The target was a bacterial phosphoserine phosphatase.

Target sequence: MNVYDFDGTIFYSDCSIGFAFWCMKVHPKLWFTFFPGMIWSFIKYKAGVIPNYRLQRNLFSYLTMIDDYDIQIERYWDKYEKRISAWYLAQKRPDDLIISASPECIIGPIAKRLGVKYIATKYDREFGVFLNNLMYAKEKARYIFDHGFPVIDNFYSDSLADTPLALCAEKAYFVKDKATTVVDWPDLDGETMGIVKEKIDTGWNIHLKED

Starting minibinder sequence: SRILNMYYEKLVSLKRAGVKLSFKERKKIMKEYREKLIAAGIYSKETVKQLNYIAYRVAFELP

Computed backbone of the complex, before any changes:
């Protein structure tokens, strides 16, 4: 089984952020009801006041504020499905798995268009709550083990936060240049492995540079 | 399962001794123990999954 992260891996940009701005364009009141809170959350995240988990919950909150979701998500993907990477489309298989921290309601529609399986964060748009753990870092590995998935032959991601799942794969690849360049997973030294673990444990997003 | 217990004990012992394994060193030890599973005639999709789970647990779950 081949497993792929989505944002920055097989898709040029971040679909959660991209869809947020799409919805803000269609529903201009979101500039006042959503955007200031999102900006404040981002400032607190950069200042170390909130972890990545809290930032993601705040980023998703616009999904509770729109009543035309079903229409807008299809229009969004009609426009942006072309940003799926050519290298992925050339090797895509029906038994591929997309695994993403992005909301399932956003990932599901594009995964169905691709004809592949998906696991993502279950976000309830009615009550604004997570129905599973954020599908991030260690949770990706736990979910695979707990649900009896096949052995991972090849794993692809653009983030060192996915090192837990990369360790569990037969081969792991790191994707650079916004879903464009595929290289081997970096040989993280023992101290860097410890830093990755600490940042995952504190909920910090891992921004260690690929050199 | 004795091989899986030996793998677990090796990784935990290295961690307790303060050894900081790199990503490739962890993959190398995993490969060594996969070869032991093959030699013992218990190499399967299930035993490989248990081996991967142990590697994950020691690296990212244990303090």
């Amino acid at each position: 089984m081949n497993v792929y992260d989505f944002d920055g891996t097989i898709f040029y940009s971040d679909c959660s952020i991209g869809f947020a701005f799409w919805c803000m364009k269609v529903h201009p009141k979101l500039w006042f009801t959503f955007f200031p809170g999102m900006i404040w959350s981002f400032i607190k995240y950069k200042a170390g006041v909130i972890p990545n988990y809290r930032l993601q919950r705040n980023l998703f909150s616009y999904l509770t504020m729109i009543d035309d979701y079903d229409i807008q998500i299809e229009r969004y993907w009609d426009k942006y499905e072309k940003r799926i990477s050519a290298w992925y489309l050339a090797q895509k298989r029906p038994d591929d798995l997309i695994i993403s921290a992005s909301p399932e309601c956003i990932i599901g529609p594009i995964a169905k268009r691709l004809g592949v399986k998906y696991i993502a964060t279950k976000y309830d748009r009615e009550f604004g709550v997570f129905l599973n753990n954020l599908m991030y870092a260690k949770e990706k590995a736990r979910y695979i083990f707990d649900h009896g998935f096949p052995v991972i032959d090849n794993f692809y991601s653009d983030s060192l936060a996915d090192t837990p799942l990369a360790l569990c794969a037969e081969k792991a690849y790191f994707v650079k240049d916004k879903a464009t360049t595929v290289v081997d997973w970096p040989d993280l030294d023992g101290e860097t492995m410890g830093i990755v673990k600490e940042k995952i444990d504190t909920g910090w997003n891992i921004h260690l540079k690929e050199d | 399962s004795r091989i899986l217990n030996m793998y677990y004990e090796k990784l935990v012992s290295l961690k307790r001794a303060g050894v900081k394994l790199s990503f490739k060193e962890r993959k190398k030890i995993m490969k060594e123990y996969r070869e032991k599973l093959i030699a013992a005639g218990i190499y399967s999709k299930e035993t490989v999954k248990q081996l991967n789970y142990i590697a994950y647990r020691v690296a990212f779950e244990l303090p």

Every structure and every effect on binding described here was computed rather than measured.

Trial 1 made L21H and M30K in the starting design, the first template, and predicted binding moved upward. In binder helix 2, M30 had rested against target L167, whereas K30 hydrogen-bonded to that residue's backbone. Lysine suits such a site because its long chain can bring an amine to an exposed carbonyl. Binder loop position 21 only grazed target G190 and M193 with either side chain. Other contacts shifted too, and neither mutation could be credited alone. Both entered the template.

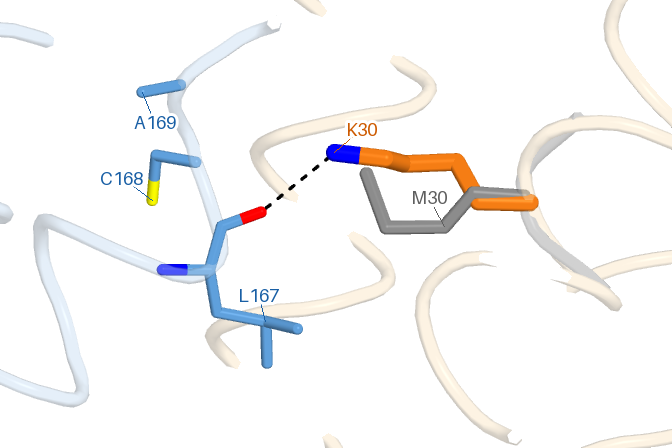
M30K beside target L167, C168 and A169, with the old side chain gray, the new one orange and target residues blue. In every panel, a dashed line is a polar contact in that particular model; a bond that most other predictions lack is treated as absent in the text.

In trial 2 the binder acquired K20L and F60A, and the complex was predicted to be far less stable. The binder's loop residue K20 had touched target G190, while F60, in helix 3, had nestled among target K138, T163, P164, L167, M193 and K197. The variant could not be placed reliably on the target. Removing a large ring from that surface was the likelier cause, although K20L could have contributed. The template was kept.

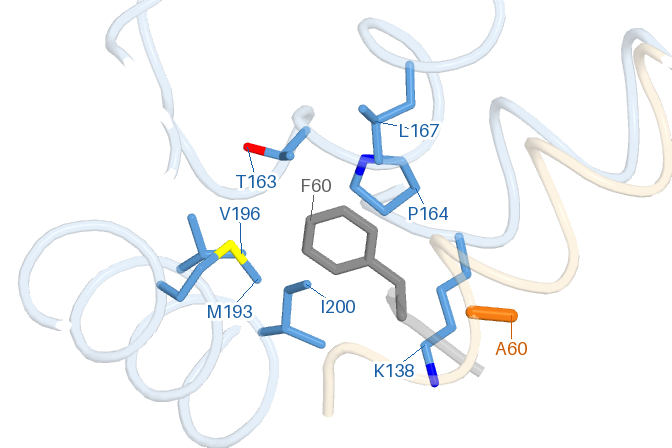
F60A among target K138, T163, P164, L167 and M193.

Trial 3, F23L, was classed as preserving predicted affinity. In binder helix 2, F23 had lain against target T163, A166, L167, W185 and M193. Leucine kept all of these but A166, along with the backbone hydrogen bond to target L188. A smaller hydrophobic side chain apparently covered this patch adequately, but it brought no advantage, and F23 stayed.

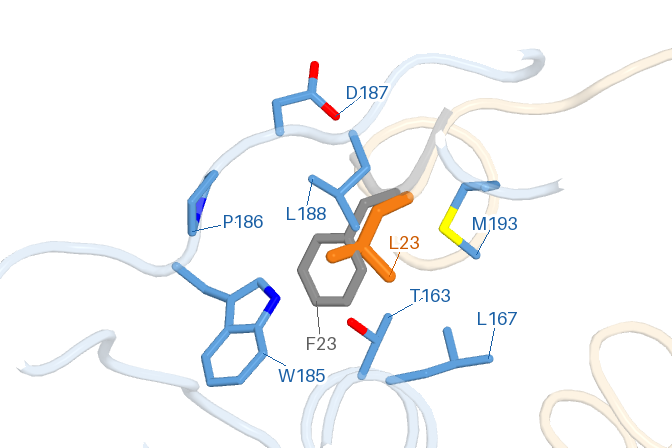
F23L with target T163, L167, W185, L188 and M193.

The K45E variant of trial 4 was predicted to bind better than the template. In binder helix 3, K45 had scarcely reached target V151; E45 settled against it and hydrogen-bonded to its backbone. A carboxylate can accept a hydrogen bond from a backbone amide, which lysine's charged amine cannot, and this plausibly explained the gain. Elsewhere, binder F60 reached target I200, and binder E61 lost its salt bridge to target R142. K45E was carried forward.

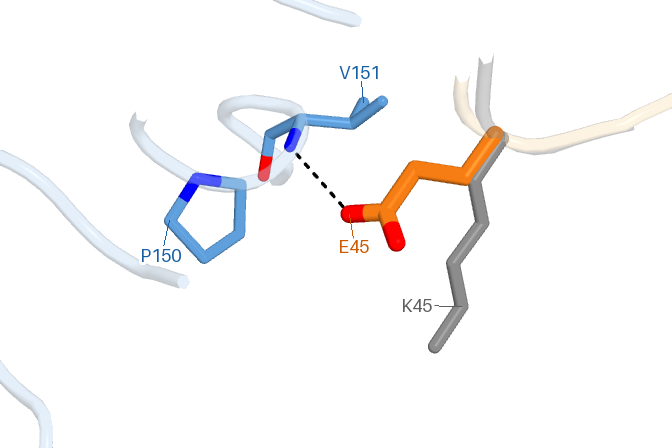
K45E next to target P150 and V151.

For trial 5 the mutations were F60E and P63L, and the prediction was greatly weakened binding. Binder F60 had occupied a largely nonpolar site that included target P164, L167, M193 and I200, while P63, at the binder's tail, had made no lasting contact. No dependable bound arrangement emerged for the variant. Burying a carboxylate there would be costly, so suspicion fell on F60E, though the pair did not isolate it. Neither mutation was kept.

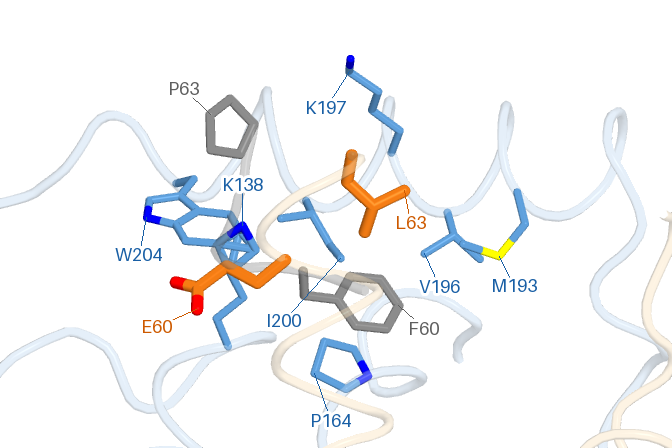
F60E and P63L, with target residues including P164, M193, K197, I200 and W204.

After V48Q in trial 6, computed affinity turned out higher. This position in binder helix 3 touched target V151 both before and after, so its own contacts did not explain the gain. Farther off, binder E61 regained its salt bridge with target R142, and binder K27 traded a hydrogen bond to the backbone of target E170 for one to that of A166. Q48 joined the template.

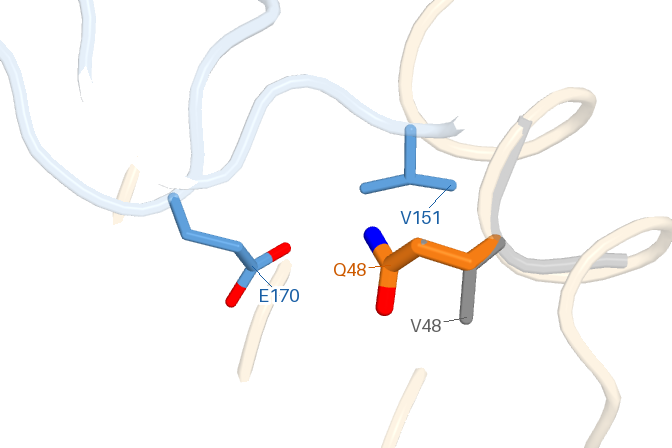
V48Q near target V151 and E170.

Trial 7 made Q48Y, and modelled binding moved downward relative to the template. Tyrosine retained the contact with target V151 and extended to E170, and binder K49 also came against target V151. Added contact therefore did not guarantee a better design. The rigid ring may have suited this partly polar spot less well than a flexible amide, and Q48 was retained.

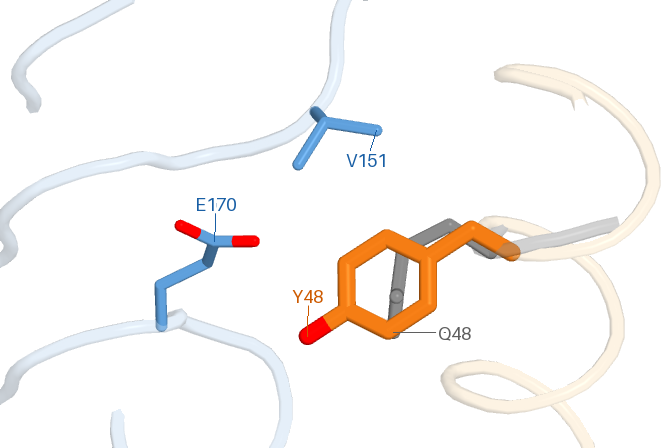
Q48Y near target V151 and E170.

With A17E in trial 8, the complex was expected to be about as stable as before. Position 17 lay in binder helix 1, where neither alanine nor glutamate made a persistent contact with the target. The added charge was presumably too distant to matter, and the template kept A17.

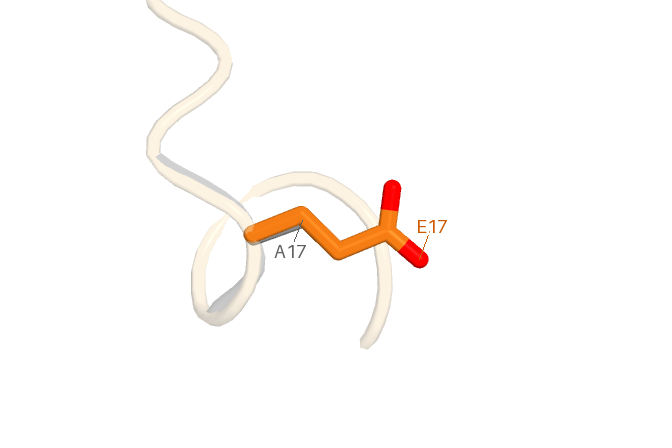
A17E, with no target residue close enough to be drawn.

Trial 9, Q48D, was classed as lowering predicted affinity. Binder Q48 had leaned on target V151; the shorter aspartate lost that contact and placed a negative charge close to target E170. Both lost reach and repulsion could have contributed. An acidic side chain had helped at binder position 45, just one helical turn away, which showed how local a charge preference can be. The template was unchanged.

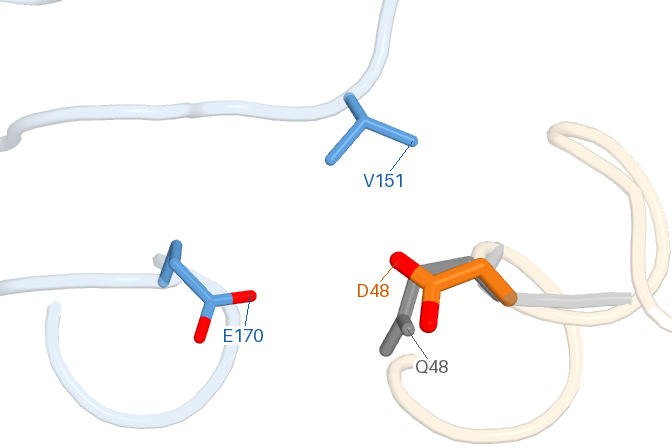
Q48D near target V151 and E170.

The variant in trial 10, carrying S22A and Q48R, was predicted to bind worse. In the binder loop, S22 had hydrogen-bonded to target D187. Alanine, lacking the hydroxyl, lost that bond, although it still touched target D189 and made a backbone hydrogen bond with L188. Binder R48 met target V151 as glutamine had. New hydrogen bonds from binder V19 and H21 suggested that the loop had readjusted. The decline could not be assigned to either mutation, and both were dropped.

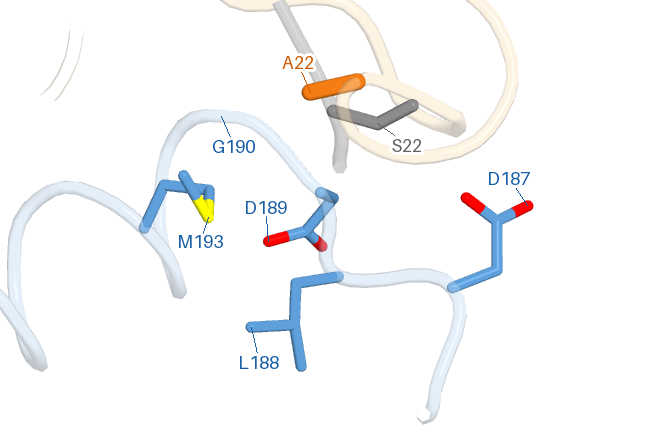
S22A alongside target D187, L188, D189 and G190.

For trial 11 the mutation was F60K, and the prediction was far weaker binding than the template's. The phenylalanine had fitted against target T163, P164, L167, M193 and K197, with its backbone hydrogen-bonded to K138. Lysine merely brushed target K197, and the binder's nearby A55 and Y56 lost contacts as well. This single mutation isolated position 60. Together with the alanine and glutamate variants, it implied that the site needed hydrophobic bulk, and F60 stayed.

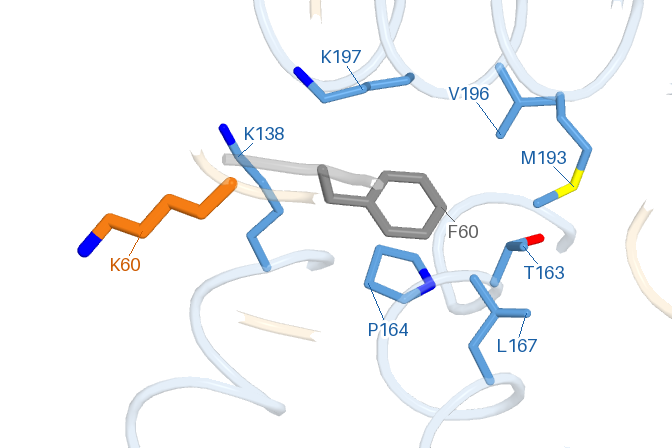
F60K among target K138, T163, P164, L167, M193 and K197.

Following E61K in trial 12, computed affinity turned out essentially unchanged. In binder helix 3, E61 had formed a salt bridge with target R142, and K61 formed one with target D211 instead. With partners of both signs within reach, one ion pair may have replaced the other, or neither may have contributed much. The template retained E61.

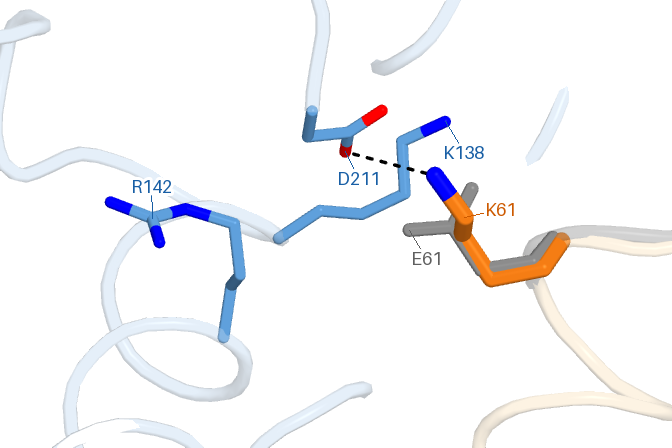
E61K with target K138, R142 and D211.

Trial 13 made F23L again, now in the template containing E45 and Q48, and predicted binding moved neither up nor down appreciably. Leucine gave up the ring's close contacts with target A166, D187 and L188, but held on to T163, L167, W185 and M193 and to the backbone hydrogen bond with L188. Covering that mostly hydrophobic core again seemed sufficient. F23 remained in the template.

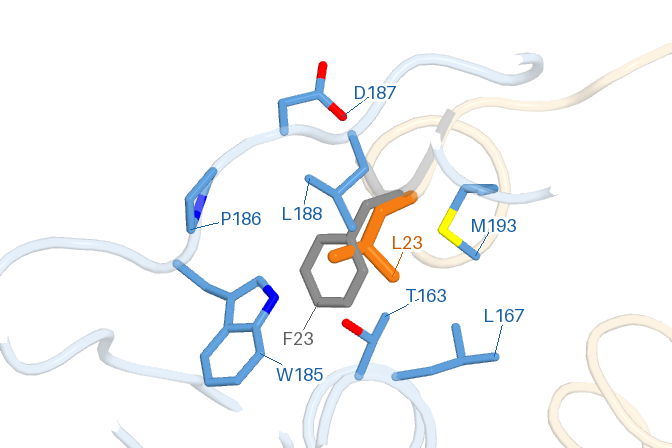
F23L with target T163, L167, W185, D187, L188 and M193.

When the binder acquired K27L in trial 14, the modelled complex was about as stable as before. From binder helix 2, K27 had hydrogen-bonded to the backbones of target A166 and A169 while lying against L167. Leucine preserved only the L167 contact. The bonds thus appeared to bring little net benefit, as often happens where water competes for the same groups. The mutation was not adopted.

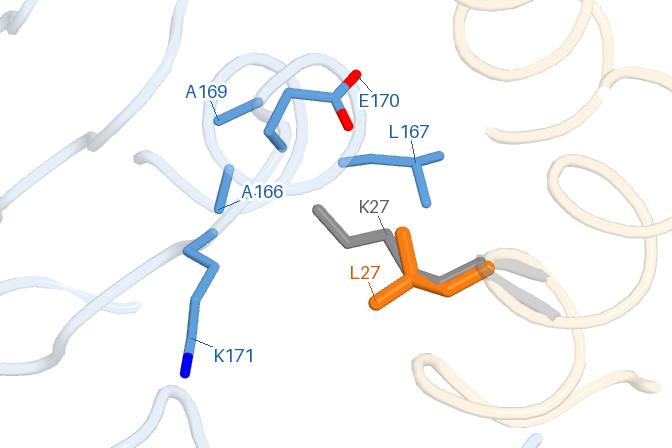
K27L beside target A166, L167, A169 and E170.

Trial 15 combined R34N and Q48K, a variant classed as lowering predicted affinity. In binder helix 2, R34 had made a salt bridge with target E170, whereas the short, neutral asparagine had no consistent partner. Binder K48 kept glutamine's contact with target V151. Losing the ion pair was a reasonable explanation, but other replacements of Q48 had been unfavorable on their own, so the cause stayed unresolved. The template stood.

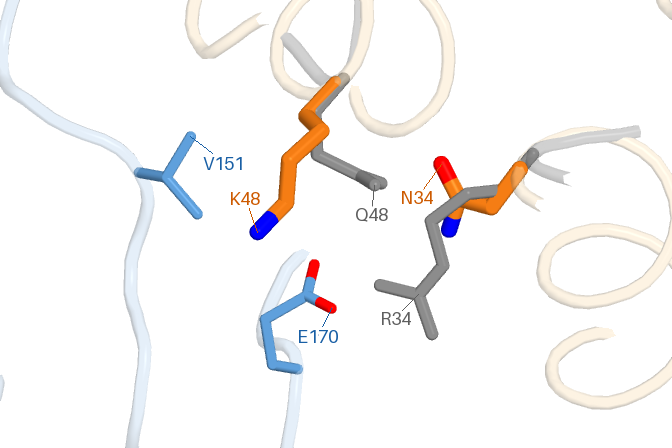
Q48K and R34N near target V151 and E170.

The R26W variant of trial 16 was predicted to bind about as well as the template. Both arginine and tryptophan at this position in binder helix 2 rested on target L167. The large ring found no additional partner, and the positive charge seemed dispensable. R26 was left in place.

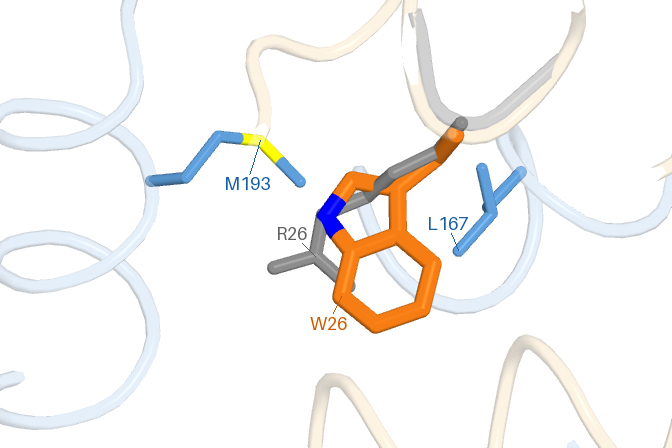
R26W with target L167 and M193.

For trial 17 the mutations were F23H and Q48A, and the prediction was much weaker binding. Binder H23 kept the backbone hydrogen bond to target L188 and still touched A166, L167 and W185, but its lost contacts included T163 and M193, both of which leucine had preserved. Binder A48 hardly reached target V151. A polar ring on a hydrophobic patch and a shortened side chain could each have been costly, and their shares could not be separated. Neither was carried forward.

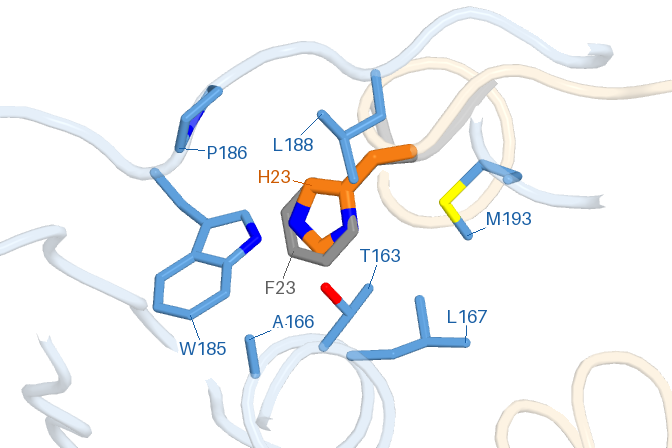
F23H among target T163, A166, L167, W185 and M193.

The best design overall was the template established in trial 6. It carried L21H, M30K, K45E and V48Q, was predicted to bind far better than the starting design, and had a confidently modelled interface.

Final minibinder sequence: SRILNMYYEKLVSLKRAGVKHSFKERKKIKKEYREKLIAAGIYSEETQKQLNYIAYRVAFELP

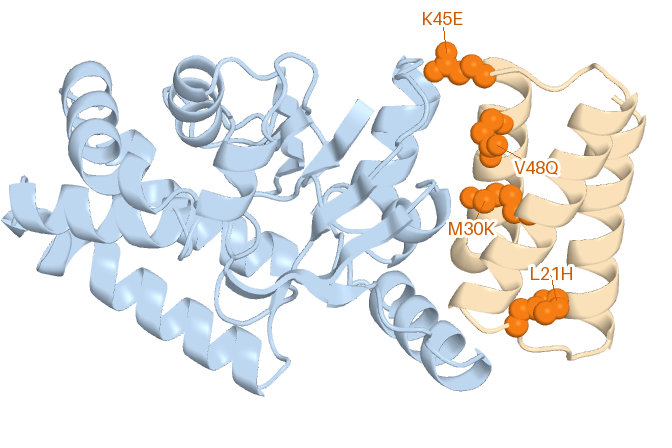
The whole final complex, with the target pale blue, the binder pale orange and the side chains that differ from the start as orange spheres.

Against this target, the predictions favored large hydrophobic side chains at binder positions 60 and 23, both meeting target T163, L167 and M193. Phenylalanine at 60 had the clearest support, since every variant with a small or charged residue there fared far worse. Position 23 accepted phenylalanine or leucine, while histidine appeared only in a much poorer double mutant. Binder N52, Y53 and Y56 covered the surface around target F145, but their preferences went untested.

Around this core, the predictions favored polar side chains with enough reach: glutamate at binder position 45 for the backbone of target V151, glutamine at 48 against the same residue, and lysine at 30, tested only together with H21, for the backbone of target L167. They argued against tyrosine or aspartate at 48, and the paired mutations gave no support for arginine, lysine or alanine there. Keeping binder S22 for target D187 and binder R34 for target E170 was the cautious choice, although neither was tested alone. Binder positions 17, 26, 27 and 61 each tolerated the replacement tried, making them the likeliest places to vary the sequence at little cost to predicted binding.